Q: Which surface of the target does this nanobody cover? The target is the bacterial malonyl-CoA O-methyltransferase BioC.

Target sequence: MESYRDFARVYDEFMDQTPYDEWLLNILNIFKEYKIDKDAQVLDLGCGTGKMARKLAREGYQVTAVDNSMDMLEIAASEEDDHILYVLQDMVSLELPQQVDAAVSICDCMNYILEEEDLKEAFRRVREFLKEDGVFVFDMNSHYKYKEILACNTFAEDREDASFIWDNFYDEEERINEYQLSLFIQNEQGTYNKYEELHLQKAYEQEEVVSFLYEAGFSSVRVLDAETMDEVKEDTQRLYYIAN

Starting nanobody: QVQLQESGGGLVQAGGSLRLSCAASGRTSHLPAMGWYRQAPGKEREFVATIYNFGGTTYADSVKGRFTISRDNAKNTVYLQMNSLKPEDTAVYYCAATTSKILVGPNGEETNYDYWGQGTQVTVSS

Predicted starting complex, target first:
């Protein structure tokens, strides 16, 4: 528990580069556009250690935060907040105690769904538990990011008490990117403990994702460049999807 | 510590109604979920209904449409309104509560409930 919690904390510091405050502002603007009240029920899919869920709760929302990792949820639930209900589930098998007014999924959580049919099922489940007038906001890495930016590159960083090596291997035929992460954390003796993680993500085309959302029963889909919140370009690295 | 006290059980004819109450006392400031379970003679305890502190509810398929769970936060009391009762609803009904912030399973049925009432008998005659 303590060793894994230290790893997870350091992992978050190195690997989670999400500008949460900026993304919260974007989400709040979208909620205002779709008339989501300030005390609405909000679903956070793939909540991880609860960073966005807590920000949403502080804004006054009643948050249901879902993740399939008990270790992540134990970290998330260690914070004091009685506006958040944490639920251990896989989003492909989502079943909630009630429908919600809005749903969000951030930090490319949807790219972790490797099979097309599973992504379709996840979208269908979200539609089912989203109220008729509800909005679903999520981001995904673009195919361009996997192919041209990550591009089988190795990234490394050496900091005062921890270091990482992050290798990418992109299989263009299956459109799967393999992230191999080696994290070295300094212990009390001044030596380093090595931790390894493997992450697989699927590159989806924008047109596929839009099609799957319509198939799931959404009536309207908008797609934005996540950096500009404007029209998608050929070199867009991250996409915001807004489905209603 | 949380103590749960059920009331409202009894004998009723098939097709009738009963309302069960579960009063919670002690350190009740945060109970994310409370629910009802039942156990018929010779059978395993089974899930009936759960209510969450946000107001959401879930029901076992066998009672959906007939039973309604509700909560009065001011009184720290959970109710189970049982309509259209059938002989197969005959069981001891238990109130349960958890302080866990993490729910496991779609109805919370895999979550360890920390507190249980003593049970109240419901008997439905044909």
């Amino acid at each position: 528990m303590e060793s894994y919690r230290d790893f997870a904390r350091v992992y978050d510091e190195f690997m989670d580069q999400t500008p949460y405050d900026e993304w919260l502002l974007n989400i709040l603007n979208i909620f205002k556009e779709y008339k989501i009240d300030k005390d609405a029920q909000v679903l956070d899919l793939g909540c991880g250690t609860g960073k966005m869920a807590r920000k949403l709760a502080r804004e006054g929302y009643q948050v249901t935060a879902v993740d399939n990792s008990m270790d992540m949820l134990e970290i998330a639930a260690s914070e004091e907040d009685d506006h958040i209900l944490y639920v251990l589930q896989d989003m492909v098998s989502l079943e909630l105690p009630q429908q919600v007014d809005a749903a969000v999924s951030i930090c490319d959580c949807m790219n972790y769904i490797l099979e097309e049919e599973d992504l379709k099922e996840a979208f269908r489940r979200v539609r089912e538990f989203l109220k008729e007038d509800g909005v679903f906001v999520f981001d995904m890495n673009s195919h361009y990011k996997y192919k041209e930016i990550l591009a089988c590159n190795t990234f490394a960083e050496d900091r005062e008490d921890a270091s990482f090596i992050w290798d990418n291997f992109y299989d263009e035929e299956e459109r799967i990117n393999e992230y191999q992460l080696s994290l070295f954390i300094q212990n009390e003796q001044g030596t380093y403990n090595k931790y390894e993680e493997l992450h697989l993500q699927k590159a989806y085309e924008q047109e596929e994702v839009v099609s799957f959302l319509y198939e799931a029963g959404f009536s309207s889909v908008r797609v934005l460049d996540a950096e500009t919140m404007d029209e998608v370009k050929e070199d867009t690295q991250r996409l915001y999807y807004i489905a209603n | 510590q949380v103590q749960l006290q059920e009331s409202g059980g009894g004998l009723v004819q098939a097709g009738g109604s009963l309302r069960l109450s579960c009063a919670a006392s002690g350190r009740t400031s945060h109970l994310p979920a409370m629910g009802w379970y039942r156990q018929a003679p010779g059978k395993e305890r089974e899930f009936v209904a759960t209510i969450y502190n946000f107001g959401g509810t879930t029901y076992a398929d066998s009672v959906k449409g007939r039973f309604t769970i509700s909560r009065d936060n001011a009184k720290n009391t959970v109710y189970l309104q049982m309509n259209s009762l059938k002989p197969e609803d005959t069981a001891v009904y238990y109130c349960a509560a958890t302080t866990s912030k993490i729910l496991v399973g779609p109805n919370g049925e895999e979550t360890n409930y920390d507190y249980w009432g003593q049970g109240t008998q419901v008997t439905v005659s044909s």

A: It covers an exposed strand around target Leu85 to Leu88, the neighbouring helix from Met70 to Ala77, and loops carrying Asp82 and Pro97. The binder's CDR3 pairs with the strand and touches the helix, while CDR2 lies over target Leu85 and Pro97. Numbering is sequential along each chain, not an antibody scheme. All structures and binding outcomes here are predicted rather than measured.

Q: Is there any binding penalty from Y52F with N53R?

A: Yes, a predicted penalty. Binder Tyr52 originally rests against target Leu85 and Pro97, and Asn53 grazes target Asp82. The design has no reliable placement, and the effects of the lost hydroxyl and the added arginine cannot be separated.

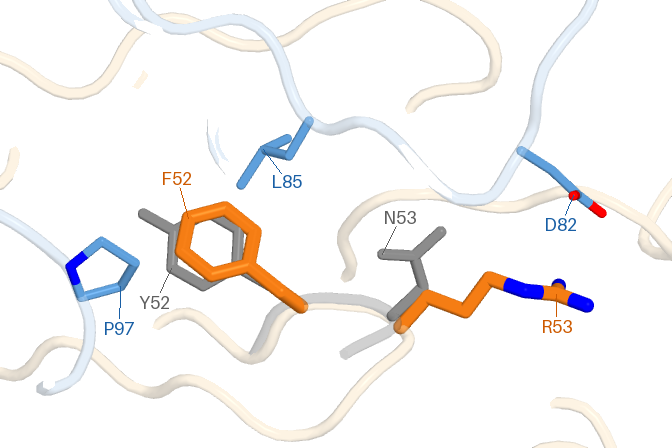
Y52F and N53R on the earlier pose near target Asp82, Leu85 and Pro97, with old side chains gray, new ones orange and target residues blue. In every panel, a dashed line is a polar contact in that particular model; some don't hold up in repeat predictions, and the text doesn't count them.

Q: How does K101R stack up against the parent sequence?

A: Roughly level in predicted binding. Arginine keeps the lysine's hydrogen bonds to the backbone of target Ala77, Glu79 and Tyr86. The salt bridge to target Glu80 gives way to packing, suggesting that this charge pair is dispensable.

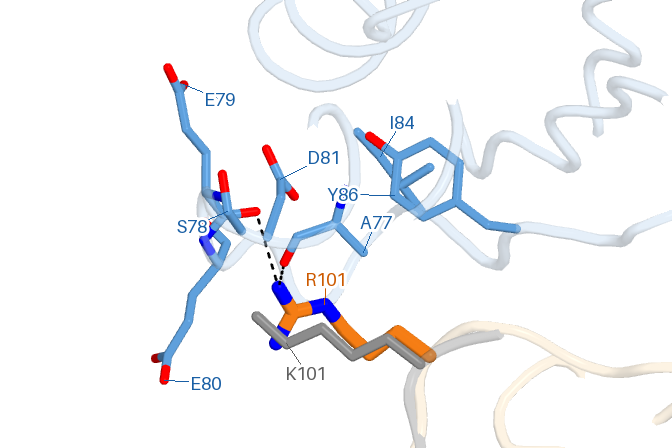
K101R beside target Ala77, Glu79, Glu80 and Tyr86.

Q: If the binder carried G56R, would binding get stronger?

A: No, it is expected to weaken. The backbone of binder Gly56 hydrogen-bonds to target Gln98. A long, charged side chain may fit poorly against that loop, though its position is uncertain.

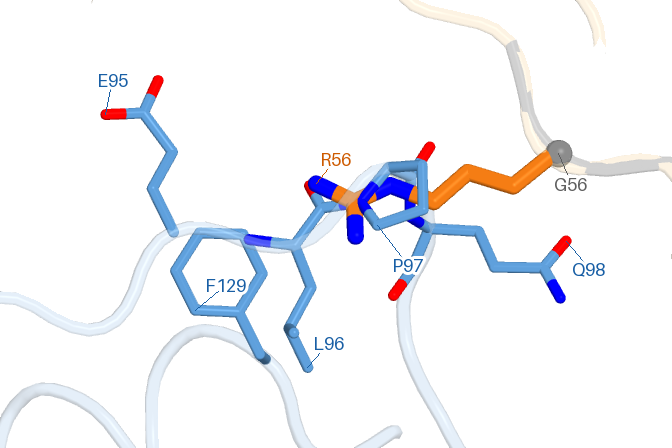
G56R on the earlier pose near target Pro97 and Gln98.

Q: How does F54G with K101R fare?

A: Worse, by prediction, and without a dependable pose. Glycine removes the ring that binder Phe54 lays on target Leu85. Since K101R alone makes little difference, F54G is the likelier cause.

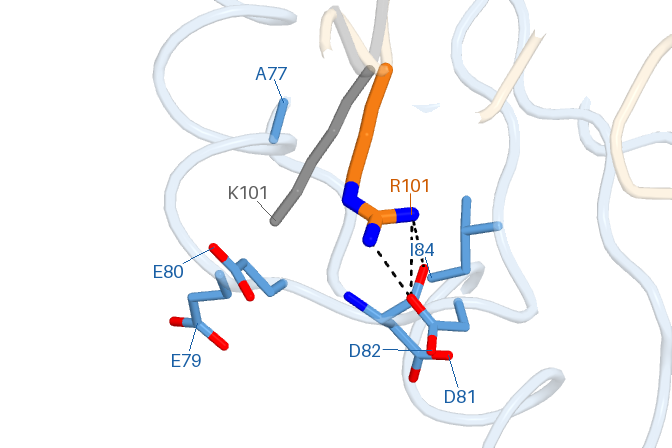
K101R near target Ala77, Glu79 and Glu80.

Q: Do Y52R and G56E together cost any binding?

A: Yes, in the prediction. They put charges where binder Tyr52 covers the nonpolar target Leu85 and Pro97, and where Gly56 meets target Gln98. Burying charge is plausibly costly, but no clear pose emerges and neither change is isolated.

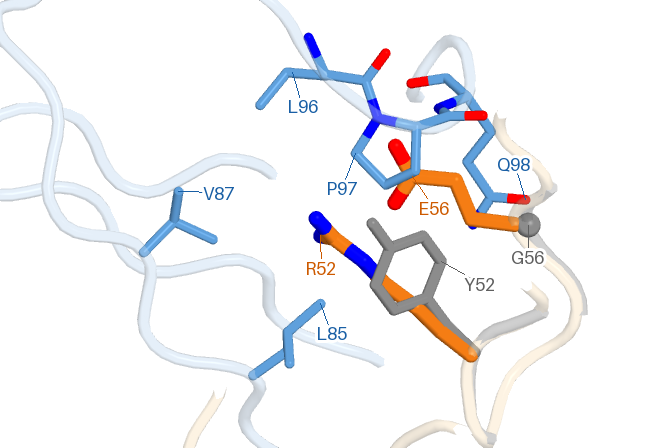
Y52R and G56E on the earlier pose near target Leu85, Pro97 and Gln98.

Q: Where does I102N stand against the parent sequence?

A: Behind it in computed binding. Binder Ile102 nestles among Met70, Leu73, Glu74 and Ala77 of the target helix. Asparagine cannot be placed with confidence; its polar amide probably suits this largely greasy patch poorly.

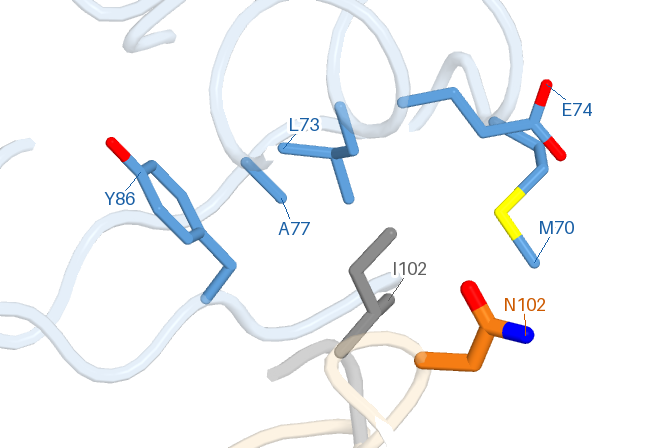
I102N on the earlier pose against target Met70, Leu73, Glu74 and Ala77.

Q: Would F54I strengthen binding?

A: Yes, predicted binding gets much stronger, and this becomes the parent sequence. Where phenylalanine leans only on target Leu85, isoleucine also reaches Gln62, His83 and Ile84, and its backbone hydrogen-bonds to target Gln41. Binder Asn53 gains hydrogen bonds to the backbone of target Asp82 and Ile84. The smaller, branched side chain seems to let CDR2 settle more closely, outweighing lost contacts that include binder Gly56 with target Gln98 and binder Thr58 with target Pro97.

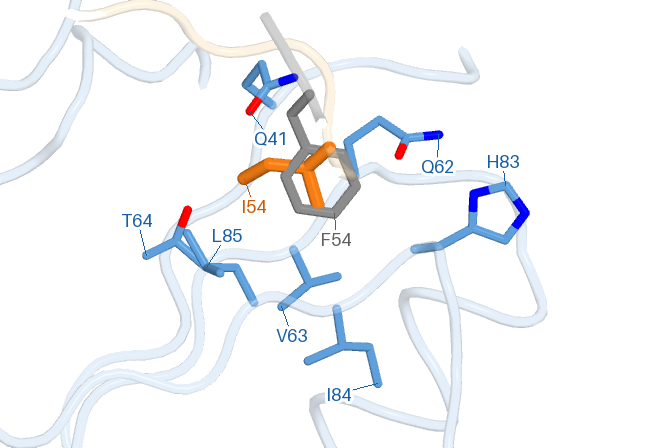
F54I among target Gln41, Gln62, His83, Ile84 and Leu85.

Q: How does I102N fare on this new parent sequence?

A: Far worse, in the prediction, with no trustworthy pose. Binder Ile102 covers the same helix patch as before, and the improved CDR2 apparently cannot make up for losing it.

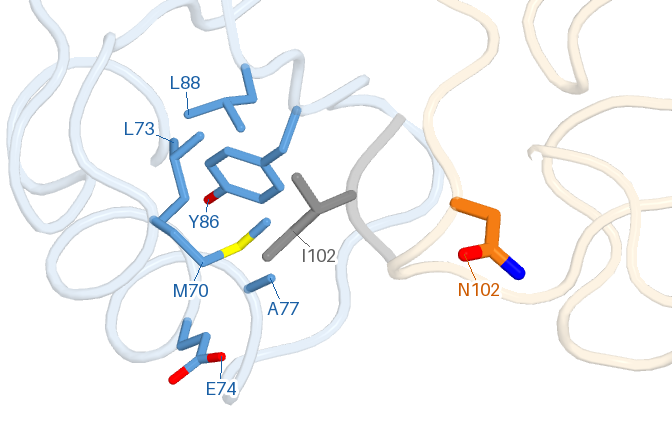
I102N on the earlier pose near target Met70, Leu73, Ala77 and Leu88.

Q: Any penalty from N53R alone?

A: Yes, a large predicted one. The short amide of binder Asn53 now bonds to the target backbone at Asp82 and Ile84. Arginine is probably too long to do likewise, despite the acidic residues nearby, although its placement is unresolved.

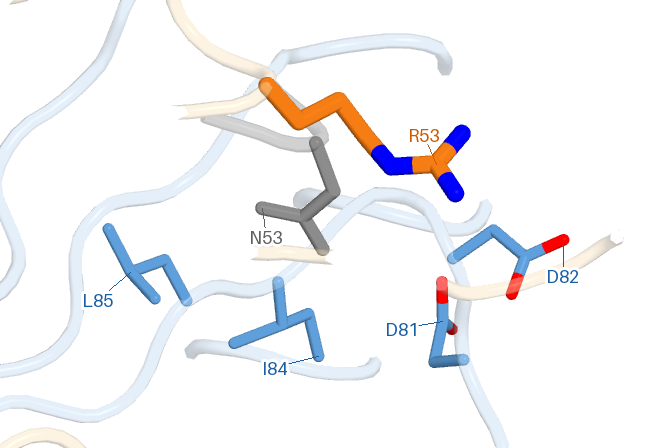
N53R near target Asp81, Asp82 and Ile84.

Q: How does L103H compare with the parent sequence?

A: It falls far behind in modelled binding. Binder Leu103 sits against target Leu85 while its backbone pairs with target Tyr86 and Leu88. Histidine yields no convincing pose; a polar ring may spoil the packing that supports this pairing.

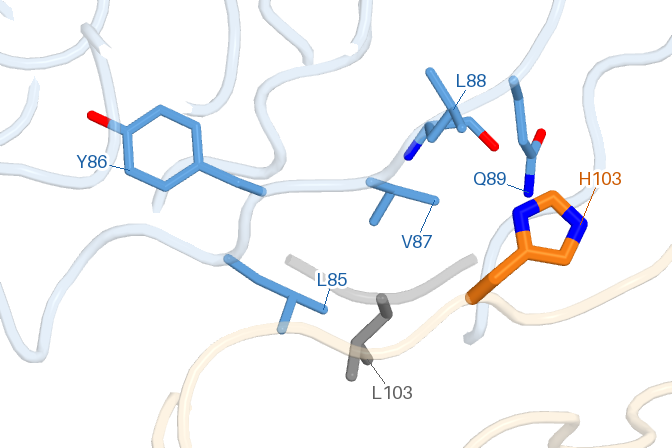
L103H on the earlier pose along target Leu85 to Gln89.

Q: Would binding get stronger with L103Y?

A: No, it is predicted to weaken sharply, again with uncertain geometry. Tyrosine offers plenty of nonpolar surface, so leucine's size and shape against target Leu85 probably matter too.

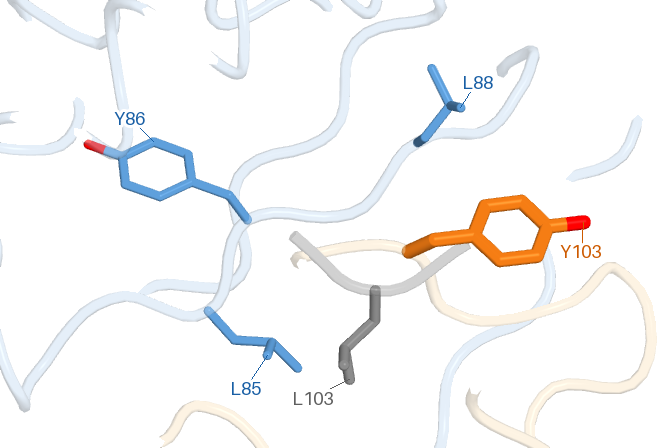
L103Y beside target Leu85, Tyr86 and Leu88.

Q: How does G56T fare?

A: Better, by prediction, and it is carried forward. Binder Gly56 only brushes target Gln98 in this parent sequence. Threonine packs against target Pro97 and Gln98, and binder Thr58 regains its contact with that proline. A compact, uncharged side chain seems to fill a gap that arginine, on the earlier parent sequence, could not use.

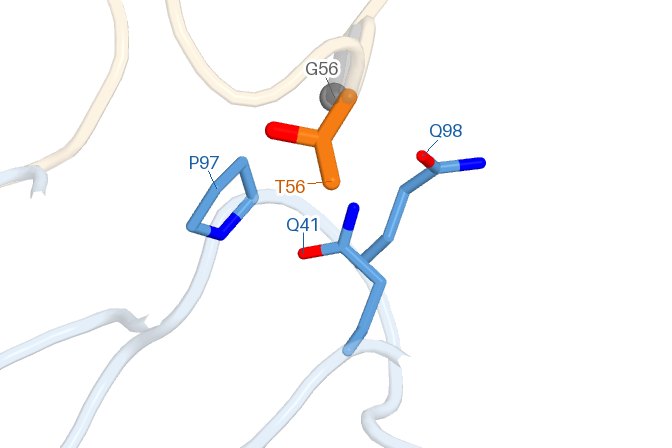
G56T beside target Gln41, Pro97 and Gln98.

Q: Is there a penalty for T57S with I102P?

A: Yes, a heavy one is predicted, with no settled pose. Binder Thr57 scarcely meets target Pro97 and Gln98, whereas Ile102 holds the target helix. Proline could both reduce that packing and distort the CDR3 strand, making it the likelier culprit, though the changes are not separated.

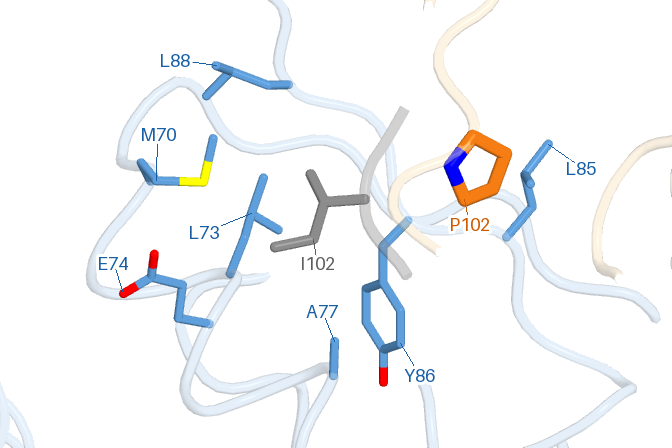
I102P on the earlier pose near target Leu73, Ala77 and Tyr86.

Q: How does T58N with P106L stack up?

A: Ahead in predicted binding, so both join the parent sequence. Binder Asn58 touches target Pro97, as threonine does. Binder position 106 trades proline's contact with target Glu95 for leucine's with Leu85, Val87 and Pro97, a nonpolar cluster suited to it. Meanwhile binder Ile54 reaches target Thr64, and binder Tyr52 leaves target Pro97. The leucine packing is a plausible explanation, but the gain belongs to the pair.

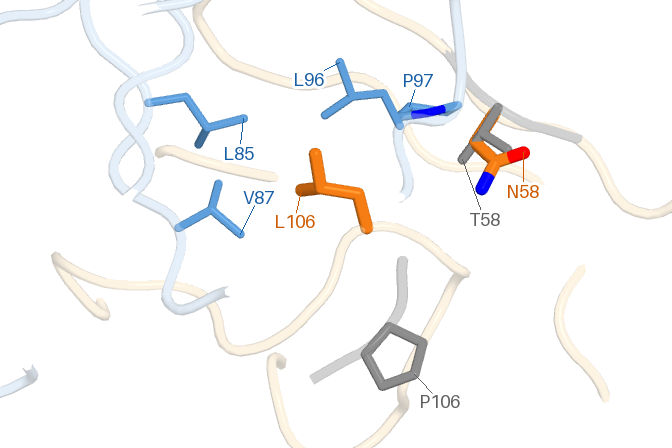
P106L and T58N near target Leu85, Val87 and Pro97, with the old binder laid onto the new pose.

Q: If the binder carried S29T, would it bind more strongly?

A: No, computed binding stays about the same, and serine is kept. Either residue at this CDR1 position only skims target Asp82. A hydrogen bond from binder Thr57 to target Gln98 disappears at no evident cost.

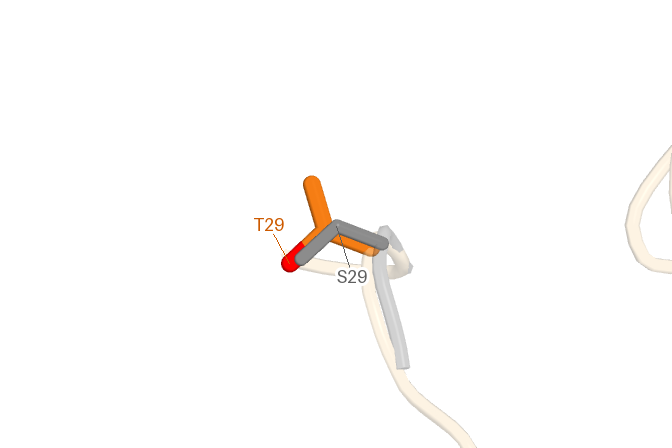
S29T, with no target residue close enough to be drawn.

Q: How does the design with K101F and L103V fare?

A: Far worse in the prediction. Binder Lys101 lies against target Ala77 and Glu80, but phenylalanine moves to target Leu73, Glu74, Tyr86 and Leu88. Binder Val103 touches target Leu88, losing leucine's backbone pairing, while binder Ile102 takes over the contacts with target Leu85 and Tyr86. This suggests that CDR3 slips out of register, though neither change can be blamed alone. Binder Ile54 and Thr56 also lose contacts.

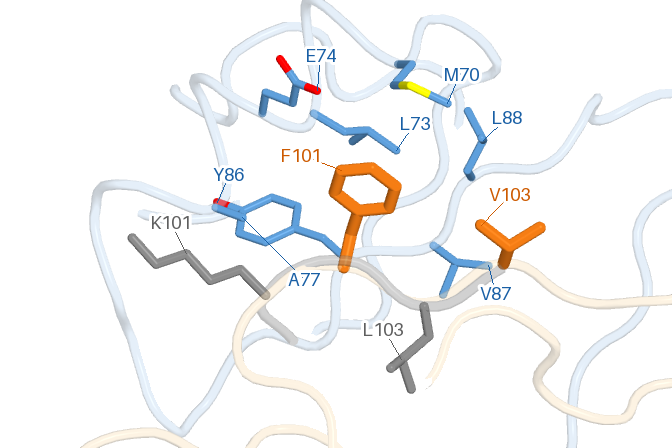
K101F and L103V near target Leu73, Glu74, Tyr86 and Leu88.

Q: Any binding penalty from Y52H?

A: Yes, a predicted penalty. Histidine still touches target Leu85, but binder Thr56 loses its hydrogen bond to target Gln41 and its packing against target Pro97. The larger tyrosine may help hold CDR2 in position.

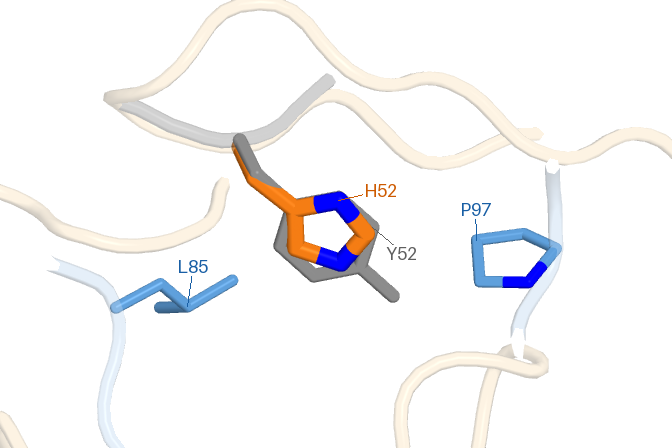
Y52H beside target Leu85 and Pro97.

Q: Which design comes out best overall?

A: The one carrying F54I, G56T, T58N and P106L. Its predicted binding is far better than the starting nanobody's, and its interface is modelled with confidence.

Final sequence: QVQLQESGGGLVQAGGSLRLSCAASGRTSHLPAMGWYRQAPGKEREFVATIYNIGTTNYADSVKGRFTISRDNAKNTVYLQMNSLKPEDTAVYYCAATTSKILVGLNGEETNYDYWGQGTQVTVSS

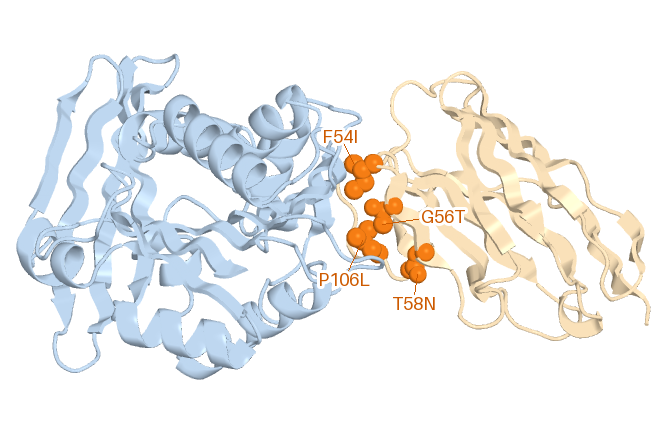
The final complex, with the target pale blue, the binder pale orange and side chains that differ from the start as orange spheres.

Q: What does this target want from a binder?

A: The predictions favor well-fitted nonpolar side chains around target Leu85, supplied by binder Tyr52, Ile54, Leu103 and Leu106, the last judged only alongside Asn58. In CDR3, they favor Ile102 against the target helix and Leu103 with its backbone paired to the target strand. In CDR2, they favor short polar residues: Asn53 to bond with the target backbone, and Thr56 beside target Pro97 and Gln98. Binder position 101 accepts lysine or arginine, and position 29 serine or threonine.

They disfavor a polar amide at binder position 102, histidine or tyrosine at 103, arginine at 53 or 56, histidine at 52, and changes that shift CDR3 along the target strand.